Student: A proline sits in one of the loops of this site, near a pair of glutamates. The target is a Ser-Thr-rich glycosyl-phosphatidyl-inositol-anchored membrane family-domain-containing protein from Agaricales.

The target sequence is: MKFFATLLASSFTVATVAAQFGSALVINTPARLVEGQSALLTWSGGVAPYELSVQAGNAPGKTLEDLGKQDGTSFTWQVDIAAGTSVEFEVVDSAGSVAQSAAVTIQ

The starting minibinder, 81 residues long, is: QNRYRGKVQVGDYLVYVSRDDDTGKYRAAVRGIDGKPVLQAKIAVESSDLDKATFTVQLLDKDGKERTLTFKAKDLKILDQ

Predicted structure:
Amino acid sequence: MKFFATLLASSFTVATVAAQFGSALVINTPARLVEGQSALLTWSGGVAPYELSVQAGNAPGKTLEDLGKQDGTSFTWQVDIAAGTSVEFEVVDSAGSVAQSAAVTIQ
Amino acid sequence: QNRYRGKVQVGDYLVYVSRDDDTGKYRAAVRGIDGKPVLQAKIAVESSDLDKATFTVQLLDKDGKERTLTFKAKDLKILDQ
Repeated sequence: MKFFATLLASSFTVATVAAQFGSALVINTPARLVEGQSALLTWSGGVAPYELSVQAGNAPGKTLEDLGKQDGTSFTWQVDIAAGTSVEFEVVDSAGSVAQSAAVTIQ
Repeated sequence: QNRYRGKVQVGDYLVYVSRDDDTGKYRAAVRGIDGKPVLQAKIAVESSDLDKATFTVQLLDKDGKERTLTFKAKDLKILDQ
């Protein structure tokens, strides 16, 4: 490893904008998801409006379903992804914060 | 269309980055290398030249502790759809 120059590069930081987290944006992990049934997705905090999506479990960046803009803090999702699929939920607030649920396998 | 177009490991974290081409806003999803998500993350960029951009990700880990990660655009691996 390069000695000081590498450490110096890794030590400089963005000085212009410190991220200020408002109320923490948190999306709840559904207890159970069943193909063909509804599931209530809920989150709290952050700055409305939000963007909600279904991601492949443990593979962020692989969007399975875009649930769109949300003005509120809940959404009733019709589970239309096949049983056996691992999913997680992502919410992005209007300030650019991203929160994710734990992965859940659809039954 | 892949929402997260880039991936990089920074220390004990995996960082997934996307940009909304219409608004130019960046976002980052962050996980520990154990695969578990952090509480939330927010990304900023310091340069308009995306090939040379420095990114800073501020996150709250699962215990609510703030951490700062820094990487360059060249460190990103491009994700396929």

Tutor: That proline is the target's P60, and the glutamates are its E88 and E90. Every structure and outcome here is computed, with no experimental confirmation. Mutations are always in the binder, and the residues they contact are the target's.

Student: Binder A28, in a loop, grazes target V98. How does A28->R look for binding?

Tutor: Poor; predicted binding deteriorates. No reliable pose emerges, perhaps because arginine crowds the valine.

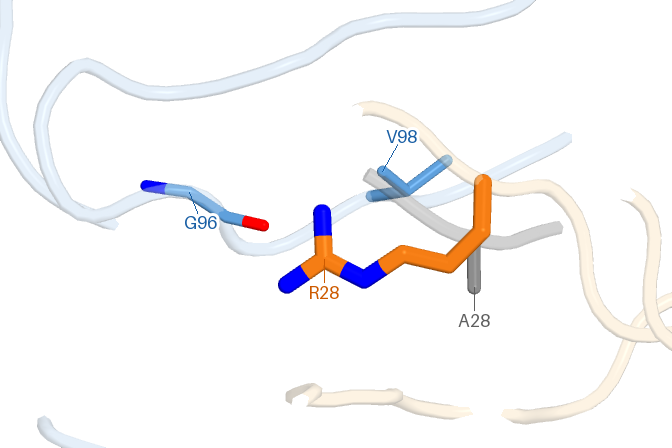
A28->R is overlaid on the earlier pose near G96 and V98, with the old side chain gray, the new orange and target residues blue. The close-ups each come from a single predicted structure, whose polar contacts are dashed; a bond that most other predictions lack is treated as absent in the text.

Student: Q40 lies against F21, A24 and L25 and hydrogen-bonds to L25's backbone. How would Q40->L fare?

Tutor: Likely worse than the current lead, with no dependable pose. Leucine cannot make that hydrogen bond, which may be the cost.

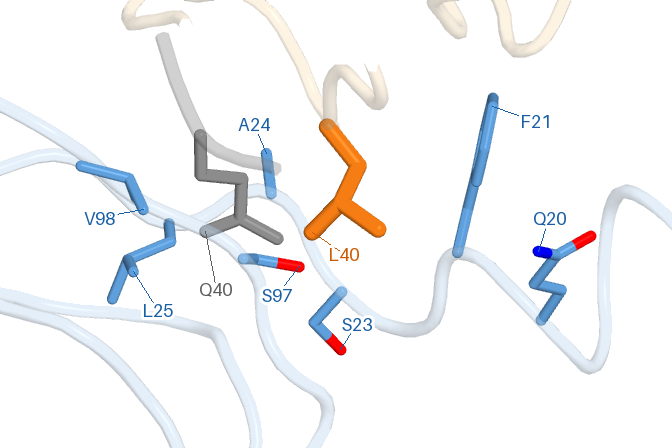
Q40->L is shown with target F21, A24 and L25.

Student: Y4 touches P60 and G61 and hydrogen-bonds to E90, P37 skims Q100 and S101, and binder L60 rests on F21. Your verdict on Y4->W/P37->D/L60->I?

Tutor: A predicted hindrance, and the placement is uncertain. Losing tyrosine's hydroxyl could matter, but the three effects are inseparable.

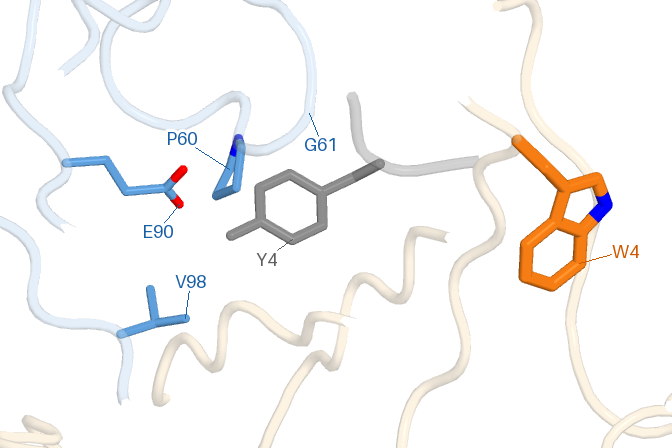
Y4->W is overlaid on the earlier pose near target P60, G61 and E90.

Student: S18, on the second strand, has no steady partner. Is S18->R an improvement?

Tutor: Yes, a predicted improvement, and it becomes the current lead. R18 forms a salt bridge with E90, while the pose shifts and Y4 lets go of that glutamate. Arginine's reach and positive charge probably suit this acidic spot.

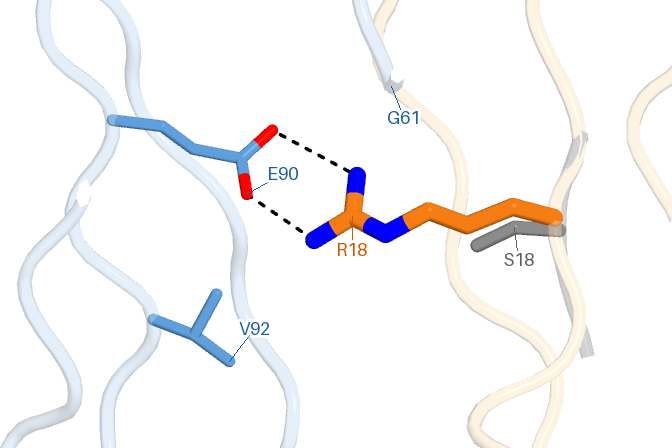
S18->R is shown near target E90 and V92, with the old binder overlaid on the new pose.

Student: E46 brushes L8, Q58 rests on F21, and L59 grazes it. Does E46->A/Q58->E/L59->R make association less stable?

Tutor: Yes, far less stable in the prediction, with no credible pose. Two new charges near an aromatic ring may be unwelcome.

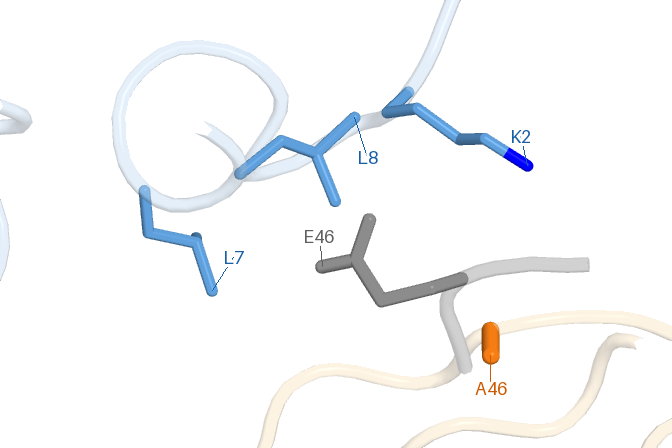
E46->A is overlaid on the earlier pose near target L7 and L8.

Student: R31 lies on P60, forms a salt bridge with E88 and hydrogen-bonds to Q100. How does R31->I look?

Tutor: Very poor; modelled binding drops sharply and the pose is unresolved. Isoleucine presumably fails because it can serve neither polar partner.

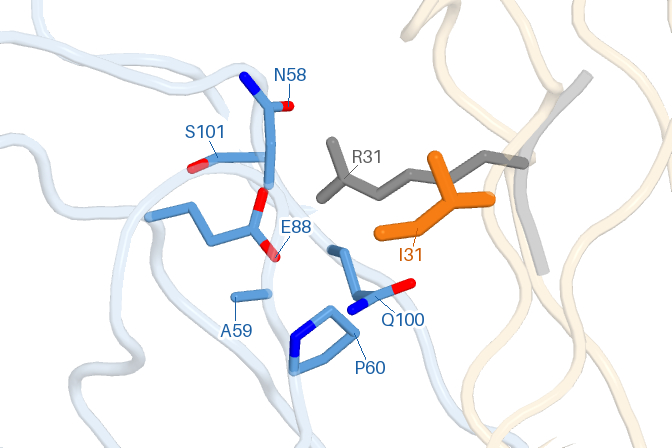
R31->I is shown with target P60, E88 and Q100.

Student: V30 hydrogen-bonds to Q100 through backbone. How would the binder fare with V30->I?

Tutor: Likely worse, without a trustworthy pose. Isoleucine has the same backbone, so that contact doesn't explain it.

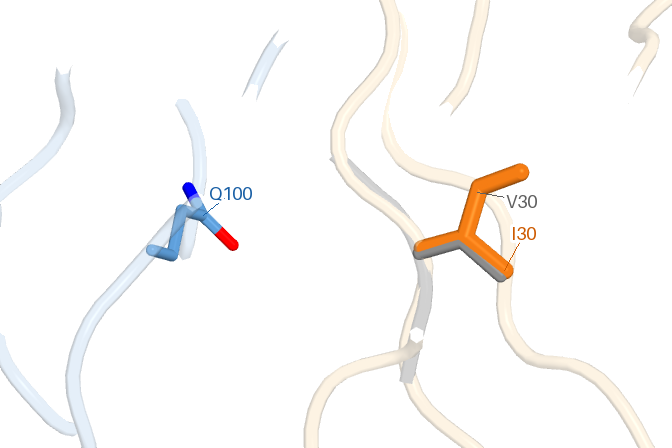
V30->I is shown with target Q100.

Student: Q40 holds L25's backbone, L59 skims F21, and Q81 has no lasting contact. Is Q40->V/L59->Y/Q81->H a help or a hindrance?

Tutor: A large predicted hindrance, with no settled pose. Valine, like leucine, lacks a hydrogen-bonding side chain, though the other mutations may contribute.

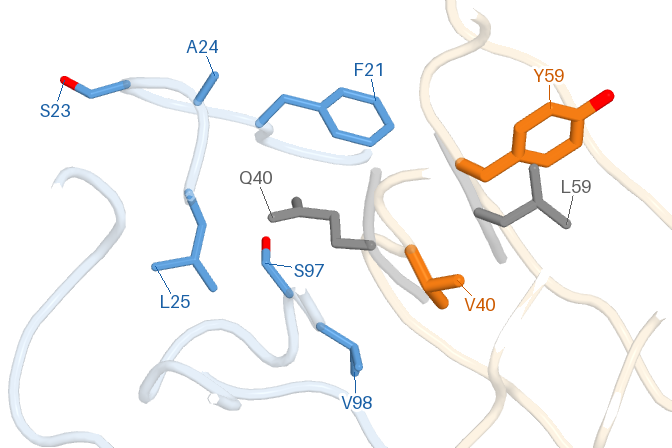
Q40->V and L59->Y are shown with target F21, A24 and L25.

Student: A44, on the fifth strand, touches nothing consistently. Does A44->M improve on the current lead?

Tutor: No, it's a predicted step backward. The placement is unclear, and no lost A44 contact accounts for it.

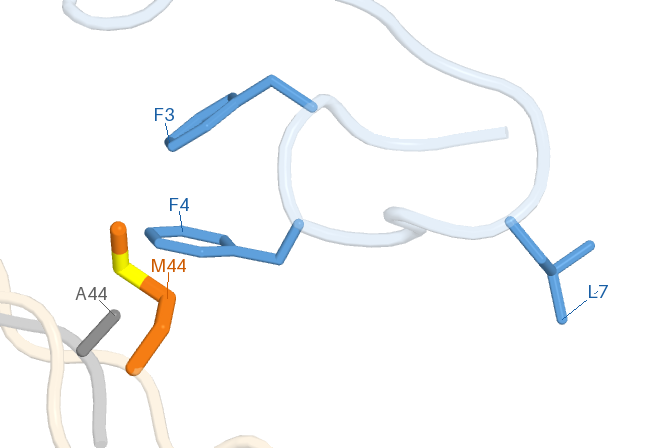
A44->M is shown with target F3, F4 and L7.

Student: Loop residue E46 only just reaches L8. Does E46->Q destabilize the complex?

Tutor: No, computed stability is about the same, so the current lead stays. Q46 has no steady partner and binder K42 leaves F21, suggesting neither contact matters much.

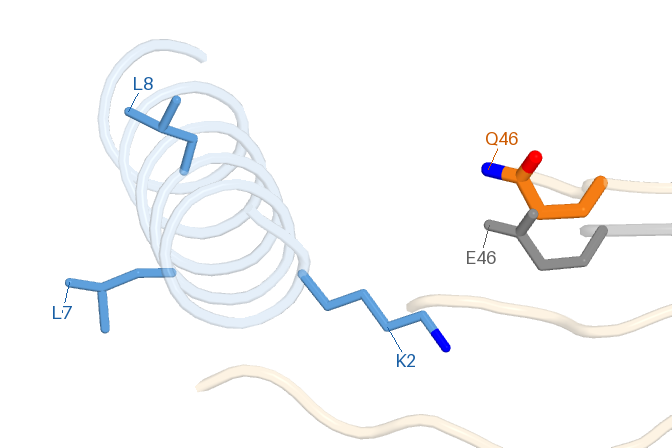
E46->Q is shown with target K2, L7 and L8.

Student: Y16 rests on P60. K42 touches F21, A95 and S97 and hydrogen-bonds to Q20's backbone, while E46 brushes L8. How does Y16->I/K42->N/E46->Q look?

Tutor: Very poor; predicted binding falls steeply, with no reliable pose. E46->Q was neutral alone, so suspicion falls on the other two.

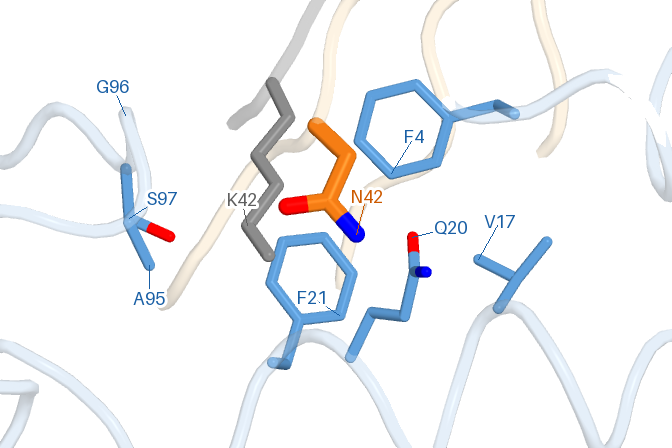
K42->N is overlaid on the earlier pose near target Q20, F21, A95 and S97.

Student: How would Y16->D fare, changing only that tyrosine on P60?

Tutor: Likely far worse, and the pose is undetermined. Aromatic rings pack well against proline, and a short, charged aspartate probably cannot substitute.

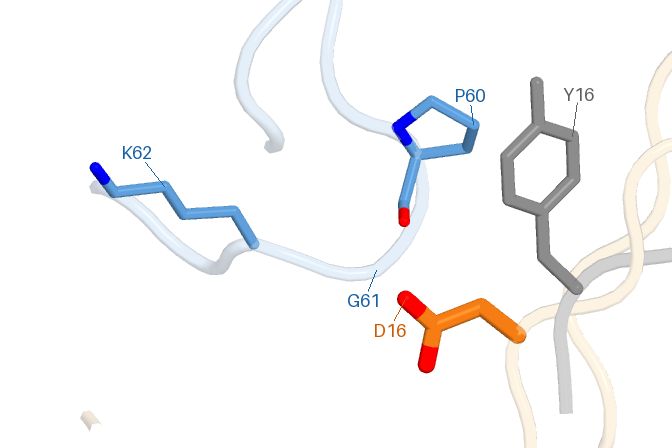
Y16->D is shown with target P60, G61 and K62.

Student: A41 pairs backbone to backbone with V98. What's your verdict on A41->D?

Tutor: A severe predicted hindrance, leaving no credible pose. Aspartate favors strands poorly, and its charge may be awkward in this close pairing.

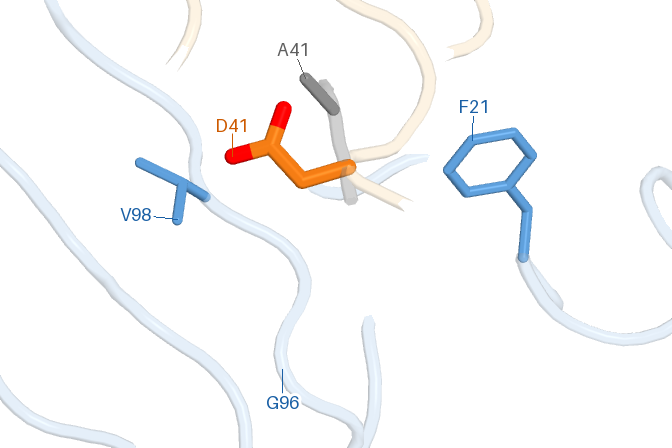
A41->D is overlaid on the earlier pose near target F21, G96 and V98.

Student: R31 engages P60, E88 and Q100, Q40 meets F21, A24 and L25, and E66 grazes A18. Is R31->H/Q40->S/E66->Q an improvement?

Tutor: Yes, by prediction, and it becomes the current lead. In a shifted pose, H31 keeps P60 and Q100 but loses E88. S40 still hydrogen-bonds to L25's backbone and now touches A99, while Q66 has no steady contact. Binder R27 gains V98. Serine may allow a closer fit, but the credit cannot be assigned.

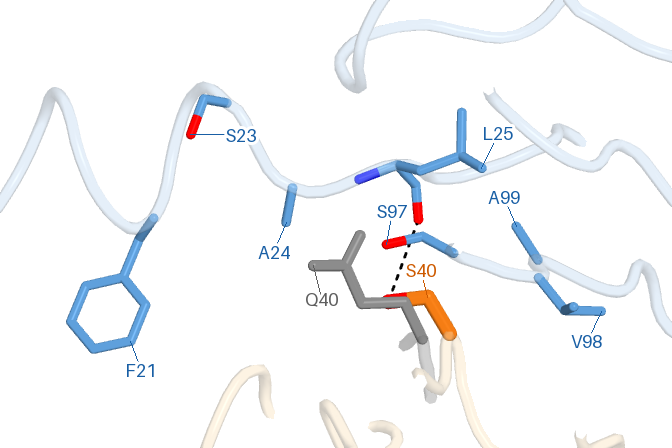
Q40->S is shown with target F21, L25 and A99.

Student: H31 contacts P60 and Q100, while Q58 and Q66 have no steady partners. Does H31->R/Q58->N/Q66->E weaken the association?

Tutor: No, modelled association becomes more stable, and this is now the current lead. R31 stays on P60 and regains E88, while N58 and E66 remain unengaged. The R18–E90 bridge and V30's bond to Q100 disappear. The restored charge pair may help. With two mutations reverted, only Q40->S/Q58->N separates this design from the S18->R variant.

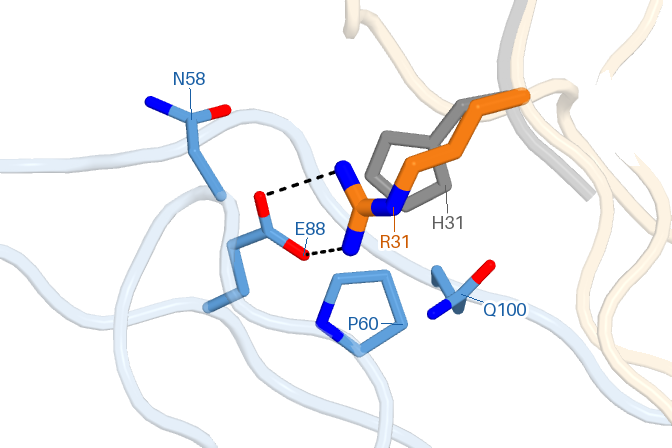
H31->R is shown with target P60, E88 and Q100.

Student: S40 meets L25's backbone and A99, while A44 and L59 touch nothing steadily. How does S40->Q/A44->T/L59->F look?

Tutor: Very poor; predicted binding deteriorates greatly. Q40 recovers its old contacts, T44 finds none, and F59 grazes F21. As the pose shifts, binder L60 reaches F21, but P37 and L39 both lose Q100. Loosening that strand pairing may be the cost.

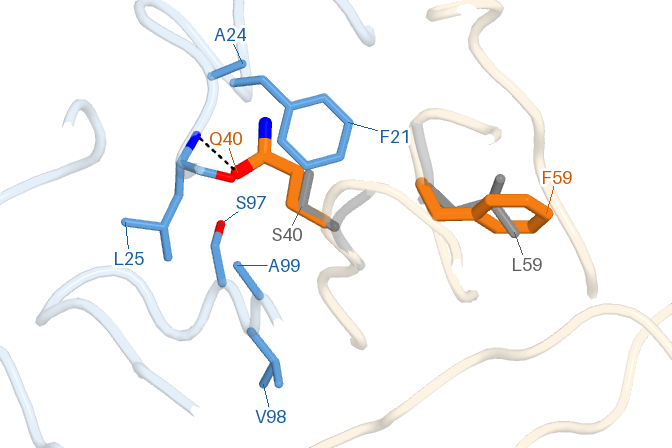
S40->Q and L59->F are shown near target F21, A24 and L25, with the old binder overlaid on the new pose.

Student: How would L59->F fare alone, given that the leucine has no steady contact?

Tutor: Likely far worse. F59 skims F21, and despite some new packing elsewhere, binder L39 again loses its backbone bond with Q100, while K42 leaves S97. The bulky ring may disturb the strand pairing indirectly, and it could explain the previous result too.

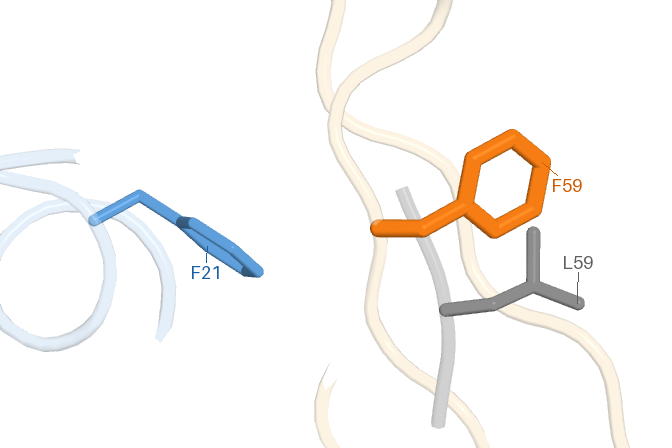
L59->F is shown with target F21.

Student: Y26 and L59 lack steady partners, and loop residue A29 brushes Q100. Does Y26->L/A29->P/L59->I help or hinder?

Tutor: It's a predicted help, and becomes the current lead. P29 nestles against V98, L26 grazes G96, and I59 stays unengaged. The pose shifts: binder R18 regains E90 and R27 hydrogen-bonds to D93's backbone, while Y4 loses its bond to E90 and S40 leaves A99. Proline's nonpolar ring plausibly suits the valine, though its effect isn't isolated.

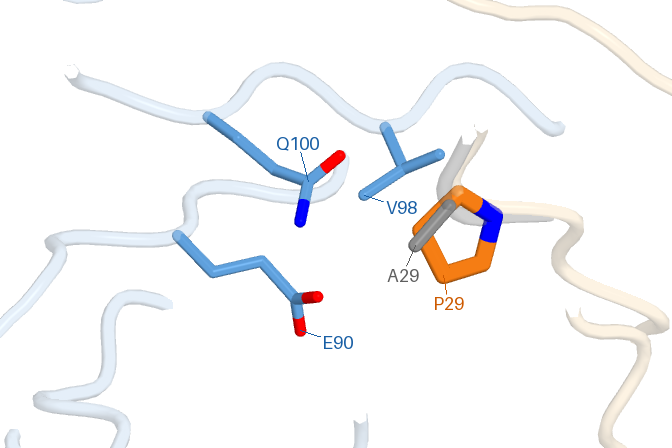
A29->P is shown near target E90, V98 and Q100, with the old binder overlaid on the new pose.

Student: Y16 lies on P60, S40 bonds to L25's backbone, and I59 has no steady contact. Is Y16->F/S40->Q/I59->L an improvement?

Tutor: No, it's a long predicted step backward, with no dependable pose. The missing hydroxyl at 16 or the longer side chain at 40 could be responsible.

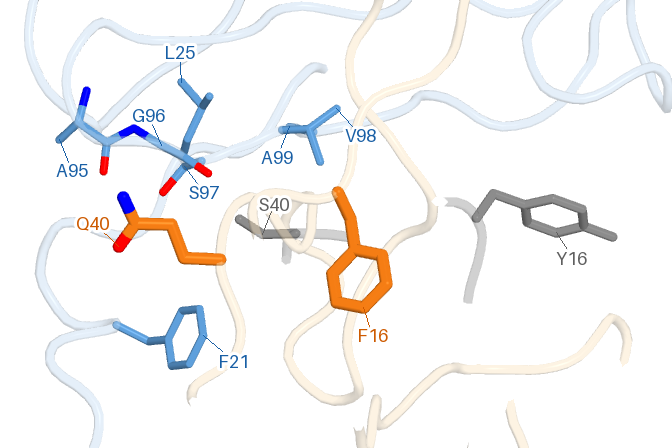
Y16->F and S40->Q are overlaid on the earlier pose near target F21, L25 and V98.

Student: So which design is best overall?

Tutor: The one carrying S18->R/Y26->L/A29->P/Q40->S/Q58->N/L59->I. Its interface is confidently modelled, and it is predicted to bind far better than the start.

Its sequence is: QNRYRGKVQVGDYLVYVRRDDDTGKLRAPVRGIDGKPVLSAKIAVESSDLDKATFTVNILDKDGKERTLTFKAKDLKILDQ

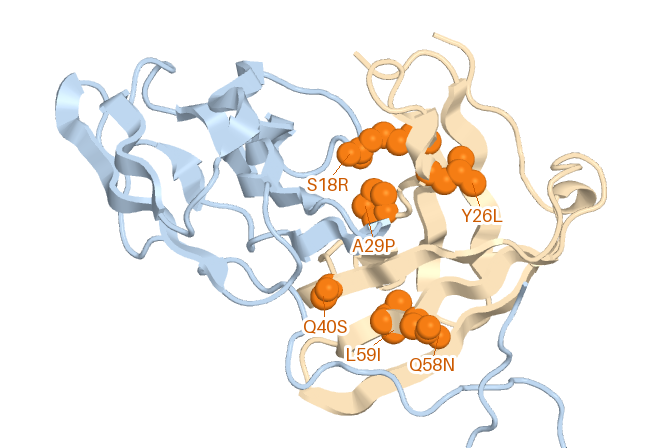
The final complex is shown with the target pale blue, the binder pale orange and the changed side chains as orange spheres.

Student: What does this target want from a binder?

Tutor: The predictions favor backbone pairing of binder L39 and A41 with target Q100 and V98. They favor arginines at binder 18 and 31, facing E90 and E88, and tyrosine at 16 against P60. Position 40 seems to need a hydrogen bond to L25's backbone, with serine present in the best designs. Binder R27 on V92, P29 on V98, and K42 on A95 and S97 add support, though their individual worth is unknown.

The predictions disfavor aspartate at binder 16 or 41, arginine at 28, isoleucine at 30 or 31, nonpolar side chains at 40, methionine at 44 and an aromatic ring at 59.